Student: A tyrosine stands out at this site, on a helix of the YpoC-like domain-containing protein from Bacillales, with several residues of our 68-residue minibinder gathered around it.

The target sequence is MPIDGKRFDKEALSPYFTDWETKRETIEALYAQKDKRAAEKMRDAVEMYERLLELGGVETDVRSGREVYRLSPLNGDERLEFVKAKLTSHYAYVQLDALFGEMKKKAARLAVRLK

The starting design is SEEEQLRRLLRFFRRVFRRFRRIMKAKGLYDPEARKEIREGAFKIVQRRNPGVSPEVMERLKRLVANV

A model of the two together, with the target as the first chain:
């Protein structure tokens, strides 16, 4: 059991994940229509994802000794960088959706670990 | 040397590229357009992560990976 005493409230994150599920339907439709507004909606979603990273807090990664976001998926920073670099591409949406899904699962695991 | 730097960048590029390819394949979305978008995104990531690398070396990398 970690000694640092940190706490984690998974329920506080639930509205953000629900909001993503709503937003993703709109974004999929916009990409399917080749509508340039998809990129704007994706940028908003990236901001929400980044807020979730902050709300999850940080921990020390035992392998690197570096501070990392507790909710960040594996290789999450490079993957988010791809999303930001390709906002006009449906493939950026595929990546961001994967990141949100992995974050949600990680939040559930973290809540169990820290009880 | 410049050659060692280029080899390091190419290894980094391949690692990033393979990660994104794996994700697209798992979703059944890996086609020539996906490949092109992943190649371009991976290159931008390598470029951003290596700001001290000269534009000349980055252009060499871009040519080396043009058909990945």
């Amino acid at each position: 059991m970690p000694i640092d005493g940190k706490r984690f409230d998974k329920e506080a994150l639930s509205p953000y994940f629900t909001d993503w599920e709503t937003k993703r339907e709109t974004i999929e439709a916009l990409y399917a229509q080749k509508d340039k507004r998809a990129a704007e909606k994706m940028r908003d979603a990236v901001e929400m994802y980044e807020r979730l990273l902050e709300l999850g807090g940080v921990e020390t990664d035992v392998r690197s000794g570096r501070e990392v976001y507790r909710l960040s998926p594996l290789n999450g920073d490079e993957r988010l960088e791809f999303v930001k670099a390709k906002l006009t591409s449906h493939y950026a949406y595929v990546q961001l959706d994967a990141l949100f899904g992995e974050m949600k699962k990680k939040a559930a695991r973290l809540a169990v670990r820290l009880k | 040397s410049e050659e060692e730097q280029l080899r390091r960048l190419l290894r980094f590029f391949r690692r990033v590229f393979r990660r994104f390819r794996r994700i697209m394949k798992a979703k059944g979305l890996y086609d020539p357009e996906a490949r092109k978008e992943i190649r371009e995104g991976a290159f931008k990531i390598v470029q951003r992560r290596n700001p001290g690398v000269s534009p000349e070396v980055m252009e060499r990398l871009k040519r080396l990976v043009a058909n990945v």

Tutor: That is the target's Tyr91. Nearby are its Phe82 and Val94 and an acidic patch of Asp77, Glu78 and Glu81. The binder residues we discuss are all numbered below 50, the target's above 70. Every structure and outcome here is computed rather than measured, and may be mistaken.

Student: The first trial changes arginine 19 to glutamine and aspartate 31 to leucine. The binder's Arg19 hydrogen-bonds to the target's Asn75 and pairs with Glu78, while Asp31 hydrogen-bonds to Tyr91.

Tutor: It ranks lower than the start. No reliable pose emerges; losing either set of polar contacts could be responsible.

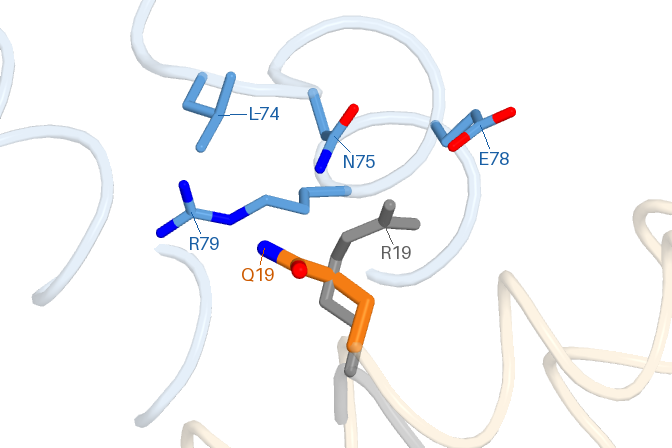
Arginine 19 to glutamine near the target's Asn75, Glu78 and Arg79, with the old side chain gray, the new one orange and target residues blue. In every panel, a dashed line is a polar contact in that particular model; some don't hold up in repeat predictions, and the text doesn't count them.

Student: What about phenylalanine 20 to methionine with lysine 25 to arginine? In the first helix, Phe20 rests against Arg79, Phe82 and Gln95; Lys25 has no lasting target contact.

Tutor: This ranks far higher and becomes the best design so far. Met20 lies against Phe82 and Gln95, with a backbone hydrogen bond to the latter, and the binder's Arg19 switches from Glu78 to Glu102. Flexible methionine may suit this arrangement, but Arg25, though making no steady contact, cannot be discounted.

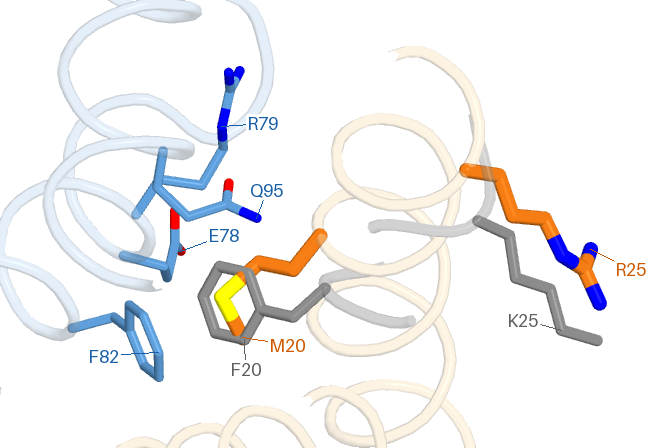
Phenylalanine 20 to methionine and lysine 25 to arginine, with the target's Glu78, Arg79, Phe82 and Gln95.

Student: From there, isoleucine 45 to valine? In the second helix, Ile45 touches Glu78, Glu81 and Phe82.

Tutor: A much poorer predicted binder. Valine keeps those neighbors, but the binder's Arg48 loses its salt bridge to Glu81 and Ile38 leaves Phe82. In this design, the extra carbon may support the surrounding packing.

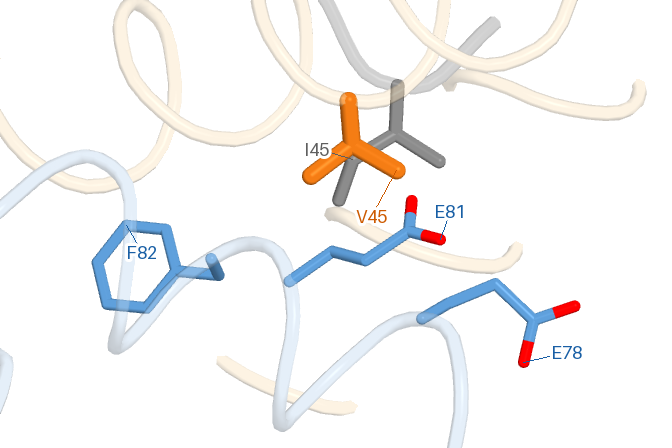
Isoleucine 45 to valine beside the target's Glu78, Glu81 and Phe82.

Student: Take lysine 27 to phenylalanine, leucine 29 to alanine and glutamate 33 to lysine. Lys27 touches Val94 and pairs with Asp97, the loop's Leu29 grazes Tyr91 and Val94, and Glu33 touches Tyr91.

Tutor: The combination ranks lower. Phe27 meets Arg79 and Ala98 instead, while the other two keep their neighbors. Giving up the Asp97 salt bridge is one possible cost.

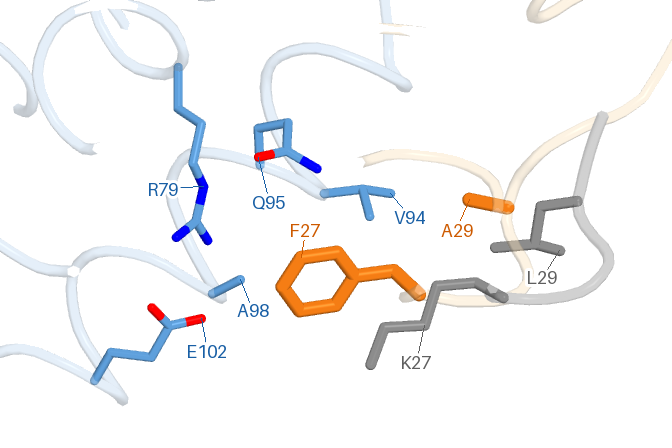
Lysine 27 to phenylalanine and leucine 29 to alanine near the target's Arg79, Val94 and Ala98, with the old binder laid onto the new pose.

Student: And phenylalanine 12 to glutamate, glutamate 33 to glutamine and isoleucine 45 to threonine? Phe12 leans on Glu78, Glu33 on Tyr91, and Ile45 on Glu78, Glu81 and Phe82.

Tutor: That ranks far lower. Gln33 still touches Tyr91, but Thr45 retains only Glu78, and Glu12 brings a negative charge close to that same glutamate. Repulsion and thinner packing probably both count.

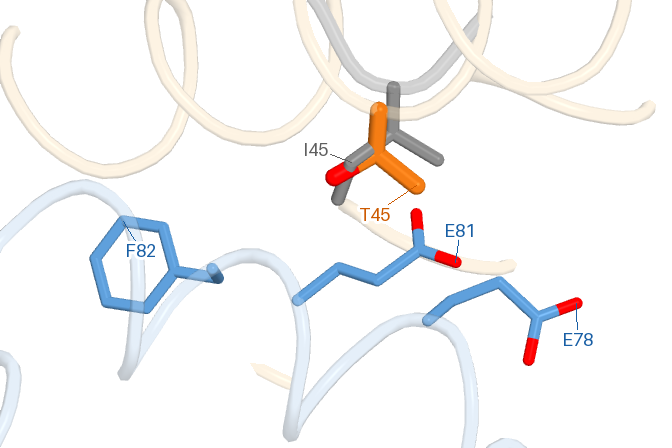
Isoleucine 45 to threonine with the target's Glu78, Glu81 and Phe82.

Student: Suppose we change only isoleucine 45 to glutamate, in that spot between the target's glutamates and Phe82.

Tutor: The predicted binder is much poorer. Glu45 sits near Asp77, and the binder's Arg48 and Arg49 both let go of Glu81. An acid likely disturbs the charge pairing at this acidic patch.

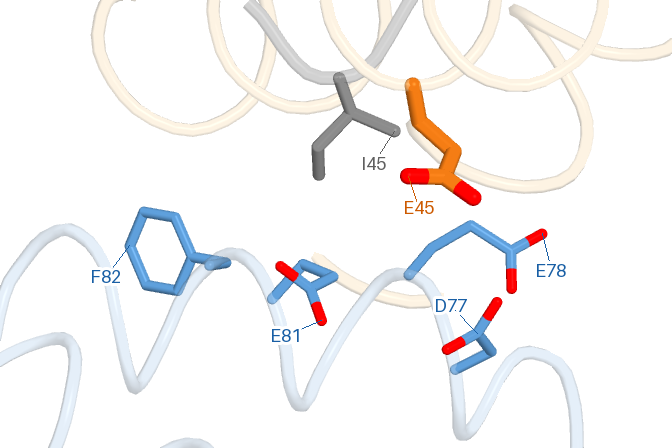
Isoleucine 45 to glutamate among the target's Asp77, Glu78, Glu81 and Phe82.

Student: How about arginine 19 to lysine with isoleucine 38 to arginine? Arg19 touches Leu74 and Arg79 and pairs with Glu102; Ile38 contacts Phe82.

Tutor: It ranks far lower, and the pose shifts. Lys19 has no stable partner, while Arg38 hydrogen-bonds to Tyr91. A long, charged side chain may be ill suited to the space beside Phe82.

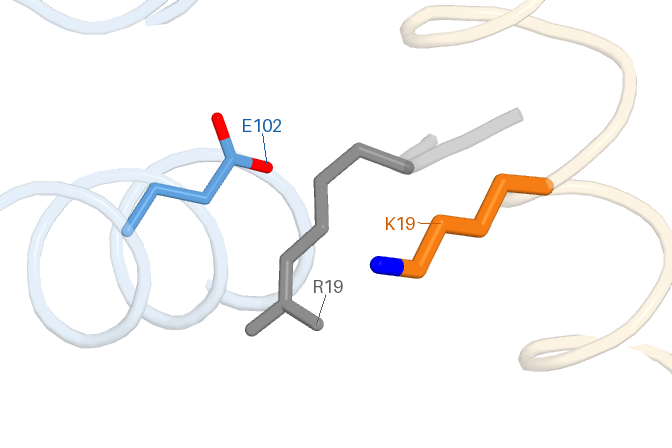
Arginine 19 to lysine near the target's Glu102, with the old binder laid onto the new pose.

Student: Consider methionine 20 to arginine and lysine 27 to arginine. Met20 sits on Phe82 and Gln95, and Lys27 reaches Val94 and Asp97.

Tutor: This gives a far poorer predicted binder, with no trustworthy pose. Position 27 keeps its charge, so I suspect the new charge at 20, near the target's ring and its Arg79.

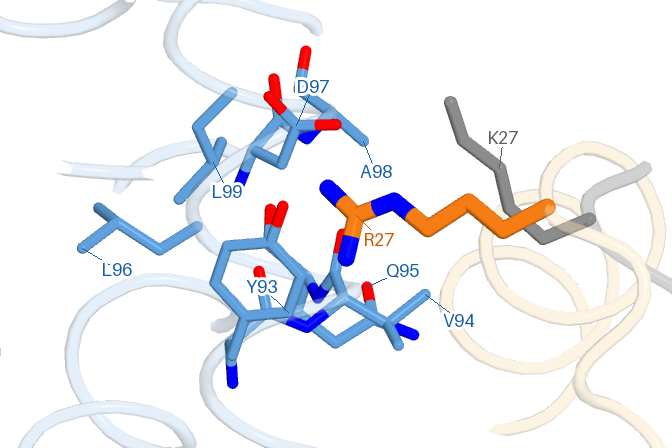
Lysine 27 to arginine near the target's Val94, Asp97 and Ala98, with the variant laid onto the earlier design's pose.

Student: Arginine 49 to tyrosine, by itself? Arg49 forms salt bridges with Glu78 and Glu81.

Tutor: It ranks far lower, and the model cannot place it with confidence. Neutral tyrosine cannot form those bridges, which suggests they help anchor the binder.

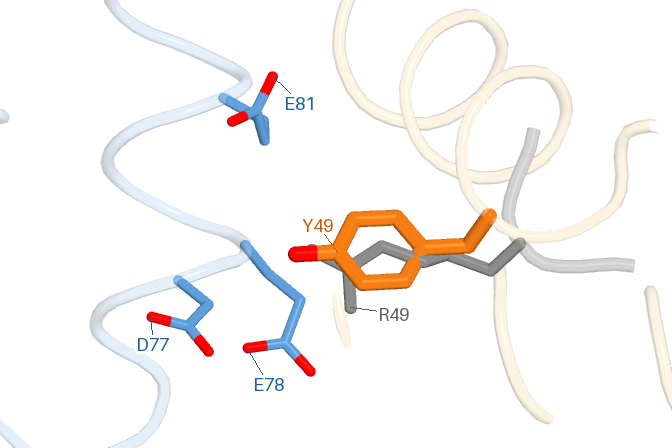
Arginine 49 to tyrosine by the target's Asp77, Glu78 and Glu81.

Student: What of phenylalanine 12 to asparagine and isoleucine 38 to threonine? The old residues touch Glu78 and Phe82, respectively.

Tutor: The pair makes a poorer predicted binder. Asn12 has no steady contact and Thr38 only brushes Phe82. Both are smaller and more polar, so lost packing is a plausible cause.

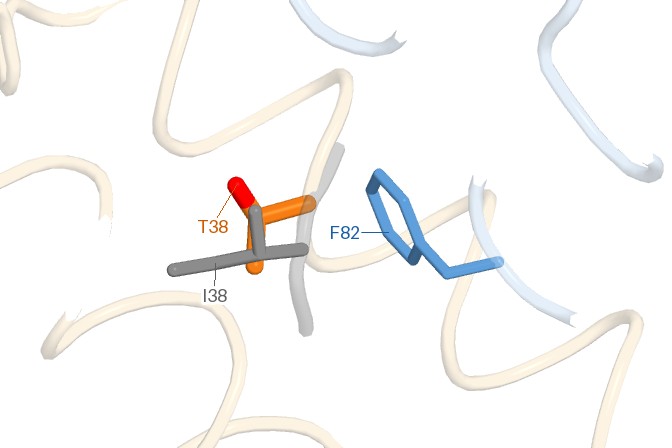
Isoleucine 38 to threonine beside the target's Phe82.

Student: Now arginine 15 to histidine, methionine 20 to glutamate and arginine 48 to asparagine. Arg15 skims Asn75, Met20 contacts Phe82 and Gln95, and Arg48 pairs with Glu81.

Tutor: Together they rank far lower, leaving the pose uncertain. Removing positive charges and adding a negative one probably suits this acidic surface badly, though the replacements cannot be separated.

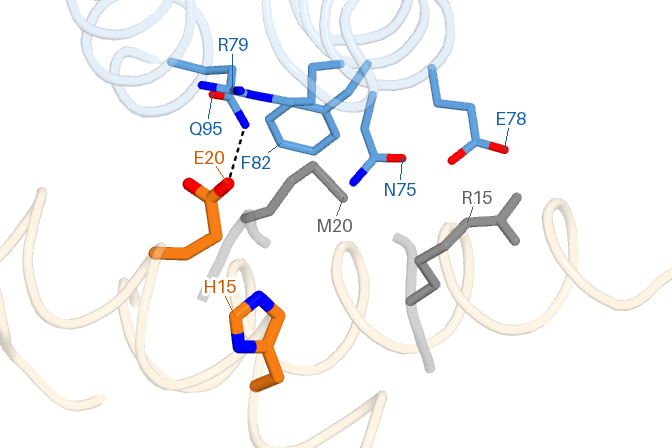
Methionine 20 to glutamate and arginine 15 to histidine, with the target's Asn75, Glu78, Arg79, Phe82 and Gln95.

Student: Does arginine 19 to lysine matter on its own, given the arginine's contacts with Leu74, Arg79 and Glu102?

Tutor: It ranks lower. Lysine still touches Arg79 and pairs with Glu102, but no longer meets Leu74. Arginine's longer reach and broad tip may offer something beyond charge.

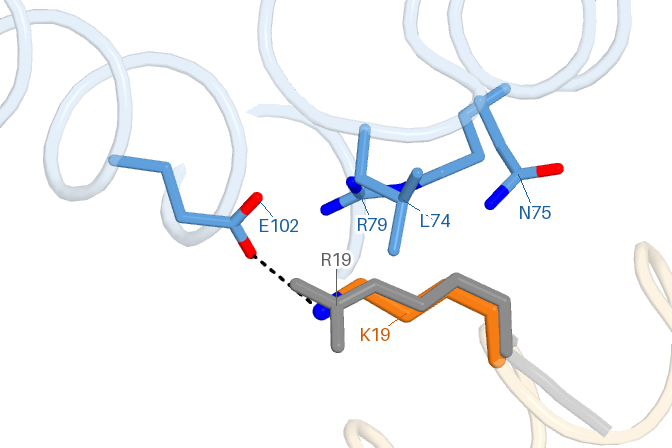
Arginine 19 to lysine among the target's Leu74, Asn75, Arg79 and Glu102.

Student: Then methionine 20 to arginine, alanine 34 to proline and isoleucine 38 to leucine? Met20 and Ile38 both touch Phe82, and Ala34 lies against Tyr91.

Tutor: A far poorer predicted binder results, without a dependable pose. Charge at 20 is again suspect, and proline could distort the second helix.

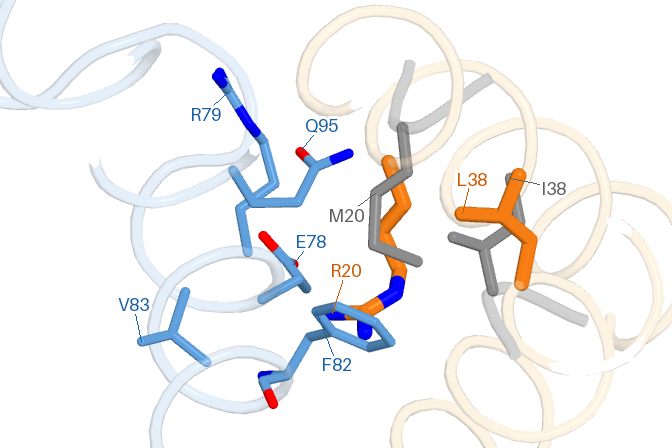
Methionine 20 to arginine and isoleucine 38 to leucine near the target's Arg79, Phe82 and Gln95, with the variant laid onto the earlier design's pose.

Student: And valine 16 to leucine? Val16, in the first helix, touches Glu78.

Tutor: That ranks higher and is now the best design so far. Leu16 touches the same glutamate, while the binder's Arg19 loses Glu102 and Ile38 loosens from Phe82. The contacts do not explain the gain; leucine's stronger preference for helices might.

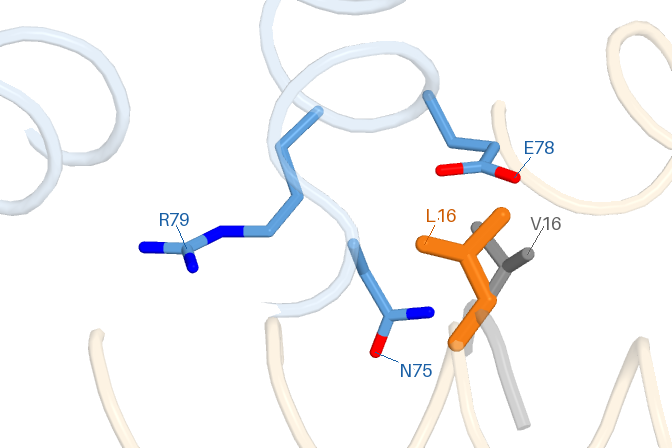
Valine 16 to leucine with the target's Asn75, Glu78 and Arg79.

Student: Building on that, take arginine 19 to phenylalanine, methionine 24 to tryptophan and glycine 41 to isoleucine. Arg19 now hydrogen-bonds to Asn75, Met24 touches Tyr91 and Val94, and Gly41 is just within reach of Phe82.

Tutor: The design ranks far lower. Trp24 and Ile41 both press on Phe82, but the binder's Met20 loses it, Phe12 and Leu16 leave Glu78, and Phe19 makes only glancing contact. The added bulk may displace existing packing.

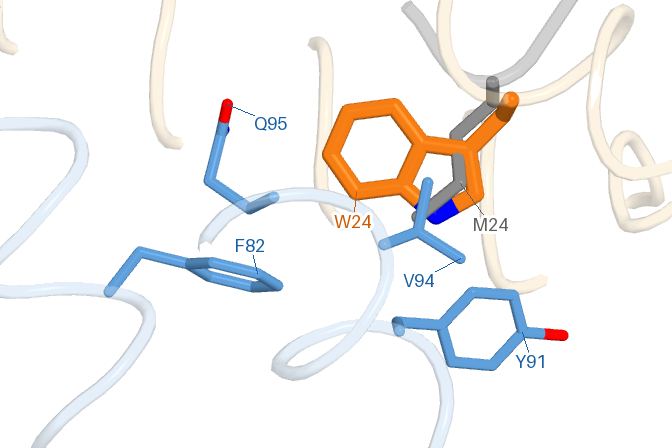
Methionine 24 to tryptophan among the target's Phe82, Tyr91, Val94 and Gln95.

Student: What about methionine 20 to phenylalanine, glutamate 33 to tyrosine and isoleucine 45 to tryptophan? Met20 meets Phe82 and Gln95, Glu33 meets Tyr91, and Ile45 meets Glu78, Glu81 and Phe82.

Tutor: It is a much poorer predicted binder, and no clear pose appears. So many rings may crowd the interface, particularly with positions 20 and 45 both bordering Phe82.

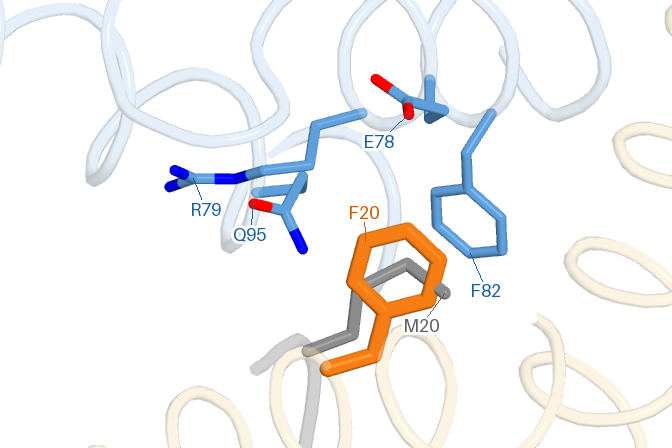
Methionine 20 to phenylalanine with the target's Glu78, Arg79, Phe82 and Gln95.

Student: Isoleucine 23 to leucine, isoleucine 38 to valine and arginine 49 to tyrosine? Ile23 rests on Val94, Gln95 and Ala98, Ile38 grazes Phe82 and Gln95, and Arg49 bridges to Glu78 and Glu81.

Tutor: These rank far lower, with no settled pose. Tyr49 did the same alone, so it may suffice as an explanation, and we learn little about the other two.

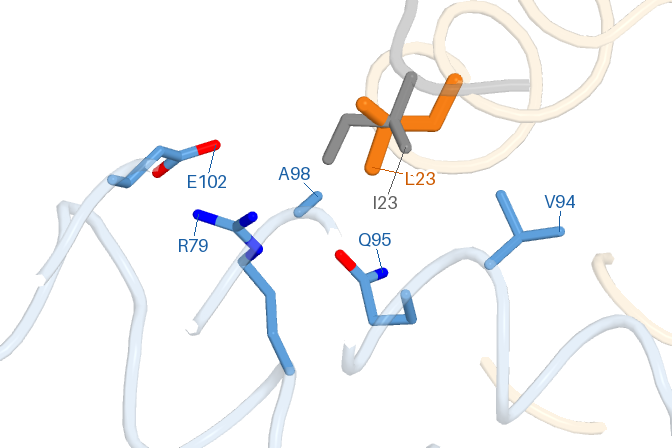
Isoleucine 23 to leucine near the target's Val94, Gln95 and Ala98.

Student: Consider methionine 20 to phenylalanine, leucine 29 to alanine and isoleucine 45 to valine. Met20 contacts Phe82 and Gln95, Leu29 brushes His90, Tyr91 and Val94, and Ile45 contacts Glu78, Glu81 and Phe82.

Tutor: This is a better predicted binder and becomes the best design so far. Phe20 covers Glu78, Arg79 and Phe82, Ala29 touches Val94, Val45 touches Glu81, and the binder's Arg19 pairs with Glu78 again. Each replacement appeared in a lower-ranking trial, so context matters. Perhaps the smaller valine makes room for the ring, but no trial isolates that.

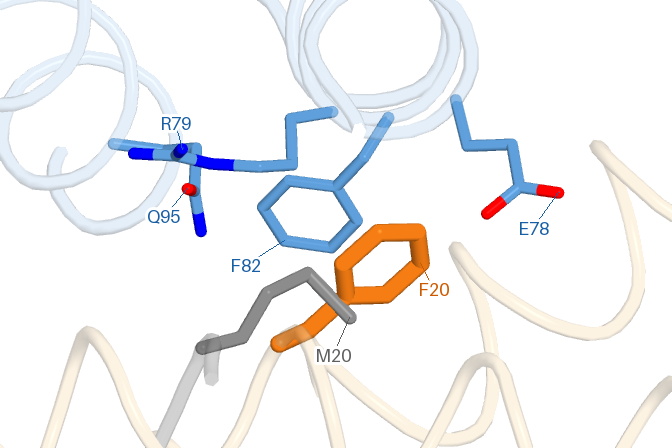
Methionine 20 to phenylalanine beside the target's Glu78, Arg79, Phe82 and Gln95.

Student: From that design, arginine 15 to isoleucine and alanine 34 to valine? Arg15 now pairs with Glu78, and Ala34 sits against Tyr91.

Tutor: It ranks far lower. Ile15 makes no lasting contact; Val34 stays on Tyr91, but the binder's Ala29 and Glu37 lose Val94 and Ser89, respectively. The missing salt bridge, the extra bulk, or both may be at fault.

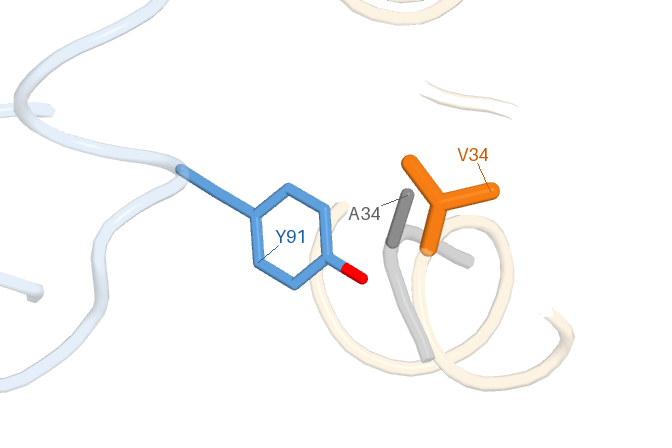
Alanine 34 to valine against the target's Tyr91.

Student: Which design is best overall?

Tutor: The one carrying Leu16, Arg25, Ala29 and Val45, with the original Phe20 restored. It ranks far higher than the start, and its interface is predicted with confidence.

Its sequence is SEEEQLRRLLRFFRRLFRRFRRIMRAKGAYDPEARKEIREGAFKVVQRRNPGVSPEVMERLKRLVANV

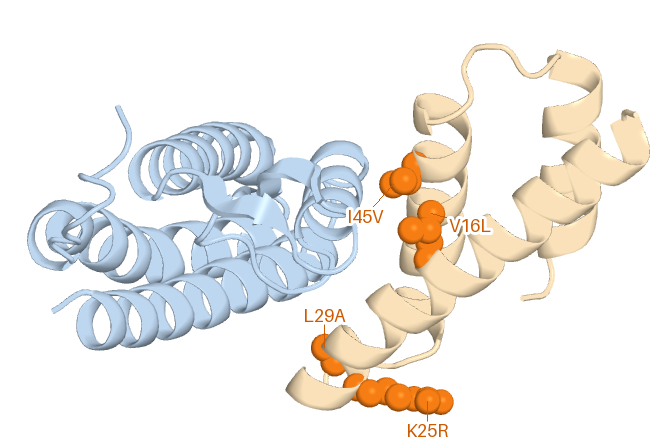
The whole final complex, with the target pale blue, the binder pale orange and side chains that differ from the start as orange spheres.

Student: So what does this target want from a binder?

Tutor: The predictions favor arginines at binder positions 15, 19 and 49, facing the target's Asp77, Glu78 and Glu81; the evidence is clearest for 19 and 49, each replaced alone. They favor leucine at 16 and hydrophobic side chains at 20, 23 and 24, across the surface around Phe82 and Val94. Positions 20 and 45 seem best chosen together: methionine with isoleucine, or phenylalanine with valine alongside Ala29.

Around the target's Tyr91, the best design keeps Asp31 for a hydrogen bond and a small Ala34, while Glu37 and Glu40 pair with the target's Lys86, though those two were never varied. The predictions argue against acids facing the acidic patch, charge at 20, polar residues at 38 or 45, and several bulky additions at once around Phe82.